Q: How does an antibody grip a surface crowded with lysines, whose long, charged side chains are so comfortable in water?

A: Generally, acidic groups pair with their tips and aromatic rings lie along their stems. This site, on janus-B from Drosophila pseudoobscura, also has acidic residues that need hydrogen bond donors. Every structure and effect here is computed, and none is confirmed by experiment.

Q: The target sequence is: MKILNCFSLIGQCAKPILRTYTSPAADLLKLPRVDIKEGKLRYLLLSVYIHGETKHARTVVRGWNTDSHDDIYYKNVRAMEKLGLCTKCLGGGKMDNDESARKIKIHGSCKTFGAANHHKTKEILLSSSKYKNFNITVKK

The starting antibody's heavy and light variable domains are: VH: EVQLVESGGGLVKPGGSLRLSCAASGFTFSDYSMSWVRQTPEKRLEWVAYISYGGSYTYFPDSVQGRFTISRDNAKNSLYLQMNSLRAEDTAVYYCTRDEWGDWEGFDYWGQGTTVTVSS VL: DIVMTQTPLSLSVTPGQPASISCKSSQSLLDSDGKTYLNWYLQKPGQSPQLLIYEVSNRFSGVPDRFSGSGSGTDFTLKISRVEAEDVGVYYCMQGTHWPYTFGGGTKVEIK

Predicted structure:
Amino acid sequence: MKILNCFSLIGQCAKPILRTYTSPAADLLKLPRVDIKEGKLRYLLLSVYIHGETKHARTVVRGWNTDSHDDIYYKNVRAMEKLGLCTKCLGGGKMDNDESARKIKIHGSCKTFGAANHHKTKEILLSSSKYKNFNITVKK
Amino acid sequence: EVQLVESGGGLVKPGGSLRLSCAASGFTFSDYSMSWVRQTPEKRLEWVAYISYGGSYTYFPDSVQGRFTISRDNAKNSLYLQMNSLRAEDTAVYYCTRDEWGDWEGFDYWGQGTTVTVSS
Amino acid sequence: DIVMTQTPLSLSVTPGQPASISCKSSQSLLDSDGKTYLNWYLQKPGQSPQLLIYEVSNRFSGVPDRFSGSGSGTDFTLKISRVEAEDVGVYYCMQGTHWPYTFGGGTKVEIK
């Protein structure tokens, strides 16, 4: 369920969790751009933003050893809702992340959300301190 | 031409250990994940070990978890299977296999196999 | 673990006649990426297994077009349009969608 639907259900003036803790902008800045496991992964490319405000949107990569892309989506949406943030899936795919070889292979798609822009995913990975020196290849 | 040649099979008593080797040639070994697949005397095929192309992660089915280990030496184009605490049900022909990645999952090339017999 | 059930267990075919082999999985093999990782292998007498069909219906390099694969979800079929003497052996289906990888029990094809 979208966080906007929850606030719409109880009215626009009822954003009590978000008003009393931290600014959504600060929480958005603290989100890791990359959170991926080692191994054969399913991954999603997610846009995370403040409700109704896209100028603070951040694109993040999330990759886990799960049986379904939907598991990754559900867990991330729920985590972002607790921070008062909206999530849009930009697509998904698969990764083979071998950290000993410093090599990541990116490919495939997600049935529910379509194929992510894997070259954008590669850019985000290379911008991170952990993966900046990895050999990252994209394959169809 | 892709070639995978297994060695190290033999006769071993229950509870014993054996180390299998696979020599790879005809492709860039370090670009591929590898597996071991065994074929029992009843002709059943069972996947038993997987290793990533850099060796960073491995997977095993429950039947061999904790008893088998898989390793690779990319400088020597070699794959290994260490089998410990062997049981009669481990008797099989063991194949070295190359895993494809990208648009499908599976074993595209297989070696000739090496026979392991676990018997008193 | 996903159980792969093949039928029949054996098949005797007159040369030039068609053959059909069924493979059924205990769960859907449709991955969340939209693909179905169901493969077919042939083990000829005295040889190691060789890949015939990957991802349900794609023939591997060098495989004759008399081999075709079809199916979806849990039900899959390998067809040989005209069986030749070189097609004898044991056929295995294999799924790569779910961990761990699992194989069917095999179908022996003989010439009679």

With each chain numbered sequentially, what does heavy S56Y do in round one?

A: Heavy Ser56, in CDR-H2, hydrogen bonds to target Glu38, Asp98 and Ser100, partly through backbone atoms. The predicted effect is strongly negative. No reliable binding arrangement emerges, probably because a tyrosine ring cannot fit where serine nestles against the target.

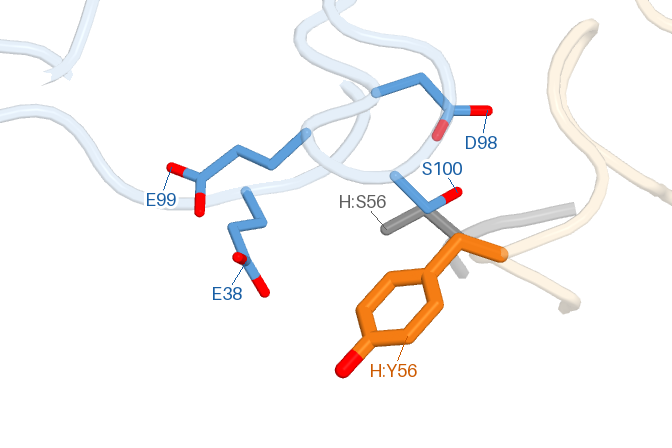
Heavy S56Y is shown near target Glu38, Asp98 and Ser100, with the old side chain gray, the new one orange and target residues blue. Throughout, dashed lines are the polar contacts of just the one model drawn; the text goes by what most predictions agree on, which may be fewer bonds.

Q: Round two returns to the start with heavy S35N, D99Y and W104L. What happens?

A: Heavy Ser35 in CDR-H1 and heavy Asp99 and Trp104 in CDR-H3 have no lasting target contacts. The predicted effect is neutral, so the start remains the running best. Heavy Tyr99 gains a hydrogen bond to target Lys40, the other new residues stay out of contact, and CDR-H2 shifts around target Asp98. Gains and losses may cancel.

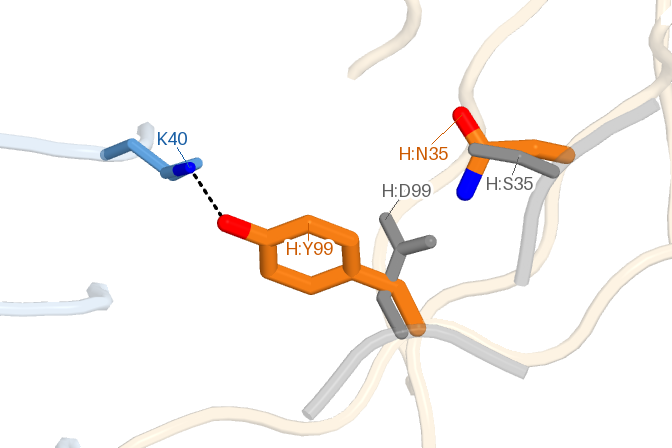
Heavy D99Y and S35N are shown with target Lys40.

Q: What about round three, heavy W104Y with light W99F?

A: Heavy Trp104 has no steady partner, while light Trp99 in CDR-L3 rests against target Lys40. This pair has a large negative predicted effect and is dropped. The complex becomes too uncertain to read. Shrinking both rings might disturb how the loops support each other, but neither swap can be blamed alone.

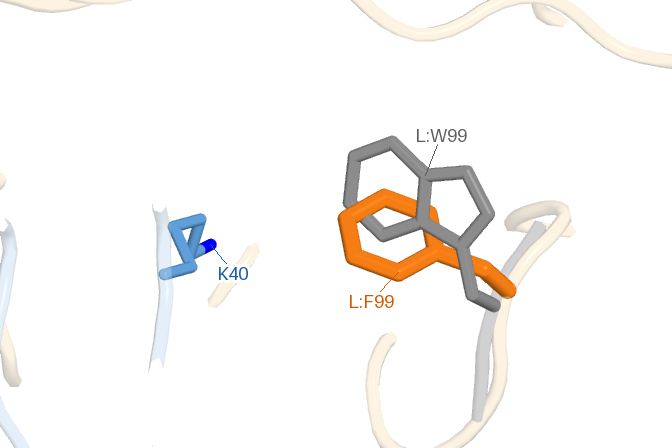
Light W99F is shown beside target Lys40.

Q: Round four pairs heavy D99Y with light G96S. How does it fare?

A: Neither heavy Asp99 nor light Gly96, in CDR-L3, consistently touches the target. The predicted effect is strongly positive, and both swaps enter the running best. Heavy Tyr99 hydrogen bonds to target Lys40, while light Ser96 makes no steady contact. Heavy Trp101 now also lies against target Lys40 and Lys94, and heavy Tyr57 bonds to target Asp96, though some CDR-H2 packing is lost.

Tyrosine plausibly reaches a lysine that the shorter aspartate cannot. Yet the same bond brings no net gain in round two, so light Ser96 may help shape the loops, or the other swaps there may mask a benefit.

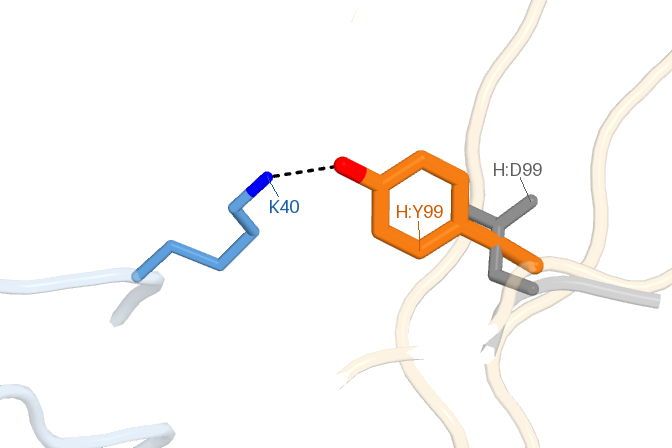
Heavy D99Y is shown beside target Lys40.

Q: What does light K35R do in round five?

A: Light Lys35, in CDR-L1, has no stable hold on the target. The prediction is essentially unchanged, and lysine stays. Arginine hydrogen bonds to target His107, but heavy Trp101 leaves target Lys40 and heavy Glu105 loses a salt bridge to target Lys94, which looks like an even trade.

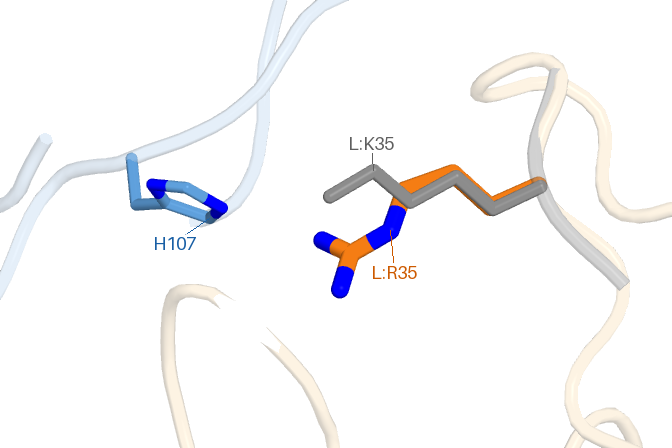
Light K35R is shown with target His107.

Q: And round six, heavy S33N with light D31Q?

A: Heavy Ser33 in CDR-H1 grazes target Asp96, and light Asp31 in CDR-L1 forms salt bridges with target Arg42 and Lys94. Here the predicted effect is sharply negative, leaving no trustworthy placement of the antibody. Neutral glutamine cannot replace a negative charge between basic side chains, which is a likely cause, although the asparagine could also contribute.

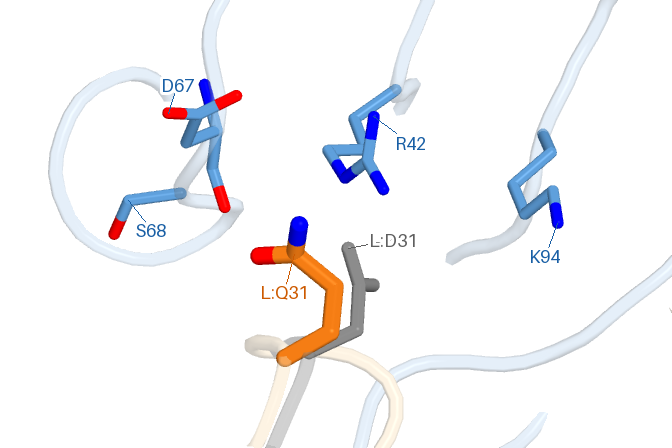
Light D31Q is shown among target Arg42, Asp67, Ser68 and Lys94.

Q: Round seven brings heavy D103E and G106A, both in CDR-H3. What follows?

A: Heavy Asp103 lies against target Lys140, and heavy Gly106 has no regular contact. The predicted effect is negligible, so the round four design stands. The longer glutamate forms a salt bridge with target Lys140, but heavy Gly102 loses its backbone bond to target His107 and heavy Glu105 its bridge to target Lys94. Those losses may offset the new pairing.

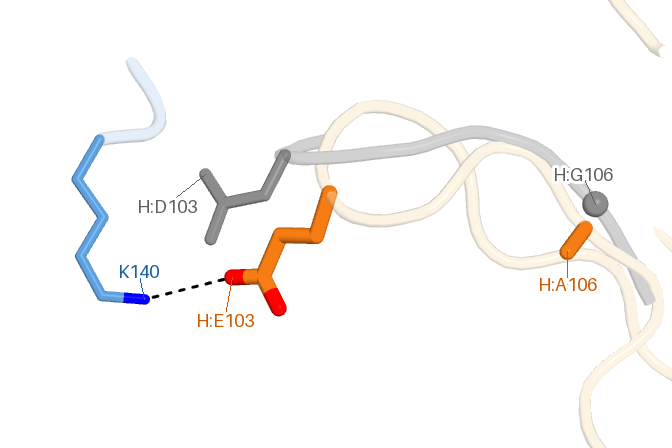
Heavy D103E and G106A are shown with target Lys140.

Q: What of round eight, with heavy T97A, heavy G106A and light S96A?

A: None of these CDR3 residues steadily touches the target. The predicted effect is negative, and the swaps are discarded. The alanines make no steady contact either. Heavy Glu100 gains a salt bridge to target Lys139, while target Lys94 loses its bonds to heavy Glu105 and light Tyr37. An indirect change in loop shape seems likely, perhaps from removing the hydroxyl of light Ser96, though that swap is not isolated.

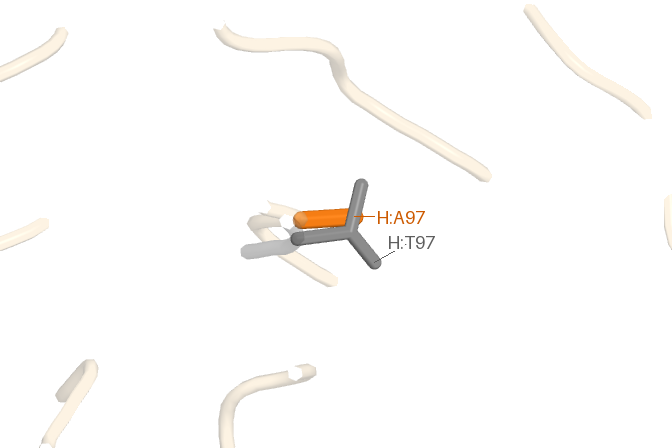
Heavy T97A is shown with no target residue near enough to draw.

Q: Round nine is heavy W104L alone. What does it do?

A: Heavy Trp104 still lacks a steady target partner. A slightly positive predicted effect puts leucine into the running best. It makes no lasting contact itself. Heavy Glu100 pairs with target Lys139, while other CDR-H3 contacts to target Lys40, Lys94 and His107 lapse. The loop may settle differently, but the contacts do not clearly explain the gain.

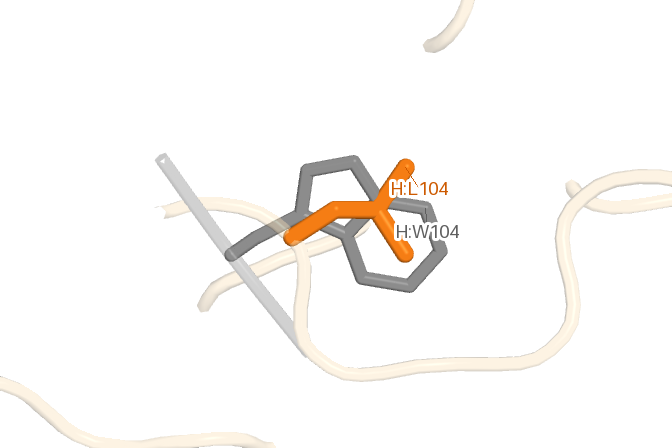
Heavy W104L is shown with no target residue in drawing range.

Q: How about light D33W in round ten?

A: Light Asp33, in CDR-L1, forms a salt bridge with target Lys94 and a backbone hydrogen bond to target Ser109. The predicted effect is heavily negative, so aspartate stays. No dependable complex is found. Tryptophan removes the charge and adds considerable bulk, and either could dislodge this loop.

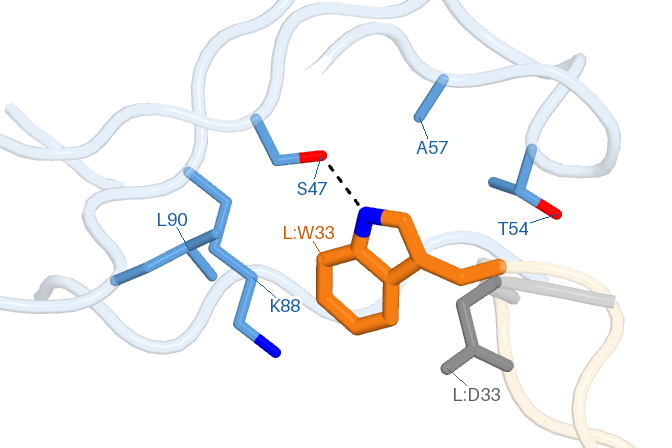
Light D33W is shown with the old binder laid onto the new pose, near target Ser47, Thr54, Ala57, Lys88 and Leu90.

Q: What does light T97E bring in round eleven?

A: Light Thr97, in CDR-L3, only brushes target Arg42. The prediction hardly moves, and the running best holds. Glutamate makes a salt bridge with that arginine, but among other shifts, heavy Tyr50 and Tyr57 come away from target Lys40. A new charge pair may barely repay the cost of shedding water.

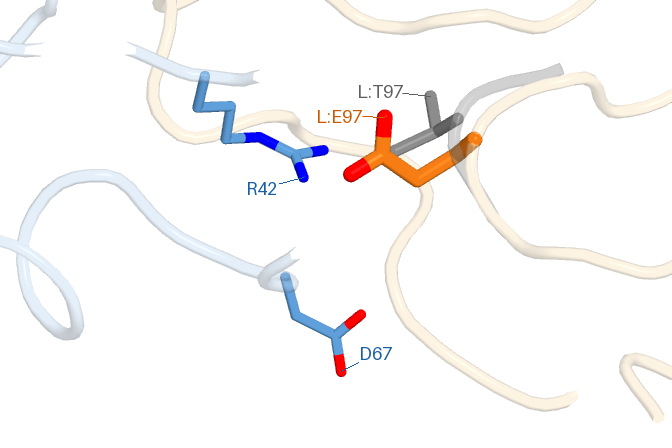
Light T97E is shown with target Arg42 and Asp67.

Q: Round twelve combines heavy T97A with light T97E and W99Y. What results?

A: Heavy Thr97 has no steady contact, light Thr97 skims target Arg42, and light Trp99 leans on target Lys40. The predicted effect is again neutral, and nothing is kept. The bridge to target Arg42 returns, but light Ser32 loses its bond to that arginine, and light Tyr99 scarcely reaches target Lys40. The arginine may simply be exchanging partners.

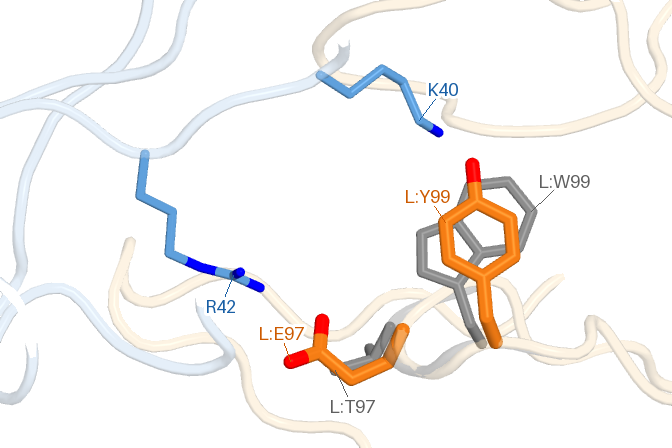
Light T97E and W99Y are shown with target Lys40 and Arg42.

Q: And heavy G106A by itself, in round thirteen?

A: Heavy Gly106 has no persistent target contact. There is no appreciable predicted effect, so glycine remains. Alanine likewise stays clear, while target Lys40 gains heavy Trp101 as a neighbor and loses light Trp99. The extra methyl group appears to be tolerated.

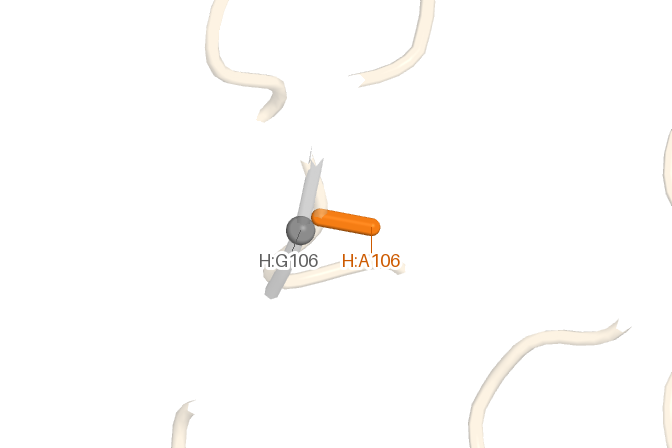
Heavy G106A is shown with no target residue close enough to include.

Q: Round fourteen joins heavy D103E with light T97E and W99F. How does it compare?

A: Heavy Asp103 now only grazes target His107 and Lys140, light Thr97 brushes target Arg42, and light Trp99 rests on target Lys40. The predicted effect is slightly positive, and all three swaps are kept. Light Glu97 bridges to target Arg42, heavy Glu103 just reaches target His107, and light Phe99 has no steady contact. Target Lys40 gains heavy Trp101 and loses heavy Tyr50.

Since light T97E alone is neutral, the bridge is unlikely to be the whole explanation. Light Phe99 is tolerated here, suggesting that round three's loss involves heavy Tyr104 or the different background.

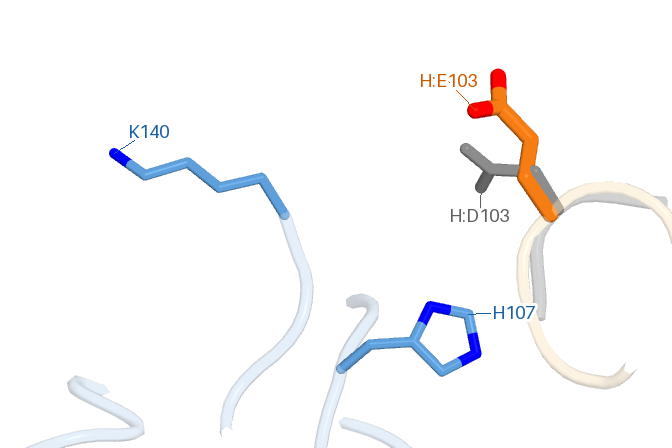
Heavy D103E is shown with target His107 and Lys140.

Q: Which design is best overall?

A: The round fourteen design, with heavy D99Y, D103E and W104L and light G96S, T97E and W99F. Its interface is confidently modelled and predicted to be far better than the start's. Its sequence is: VH: EVQLVESGGGLVKPGGSLRLSCAASGFTFSDYSMSWVRQTPEKRLEWVAYISYGGSYTYFPDSVQGRFTISRDNAKNSLYLQMNSLRAEDTAVYYCTRYEWGELEGFDYWGQGTTVTVSS VL: DIVMTQTPLSLSVTPGQPASISCKSSQSLLDSDGKTYLNWYLQKPGQSPQLLIYEVSNRFSGVPDRFSGSGSGTDFTLKISRVEAEDVGVYYCMQSEHFPYTFGGGTKVEIK

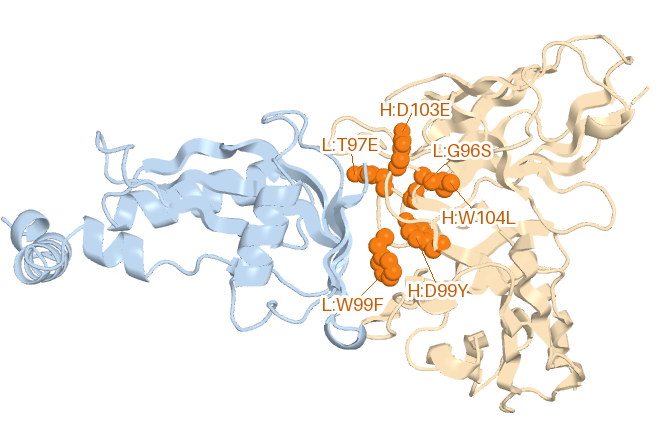
The whole final complex is shown with the target pale blue, the binder pale orange and the changed side chains as orange spheres.

Q: So what does this target want from a binder?

A: The predictions favor acids facing its basic residues: light Asp31 at target Arg42 and Lys94, light Asp33 at target Lys94, heavy Asp31 at target Lys103, and heavy Glu105 at target Lys40. Aromatic heavy Tyr53, Tyr57 and Trp101 cover lysine stems, while small residues at heavy 52 and 54 to 56 hydrogen bond around target Asp98. Many of these roles rest on modelled contacts alone.

The largest predicted gain comes from heavy Tyr99 together with light Ser96, and leucine at heavy 104 adds a little. The predictions argue against bulky rings at heavy 56 or light 33 and against giving up the CDR-L1 aspartates, and an extra salt bridge need not improve the design.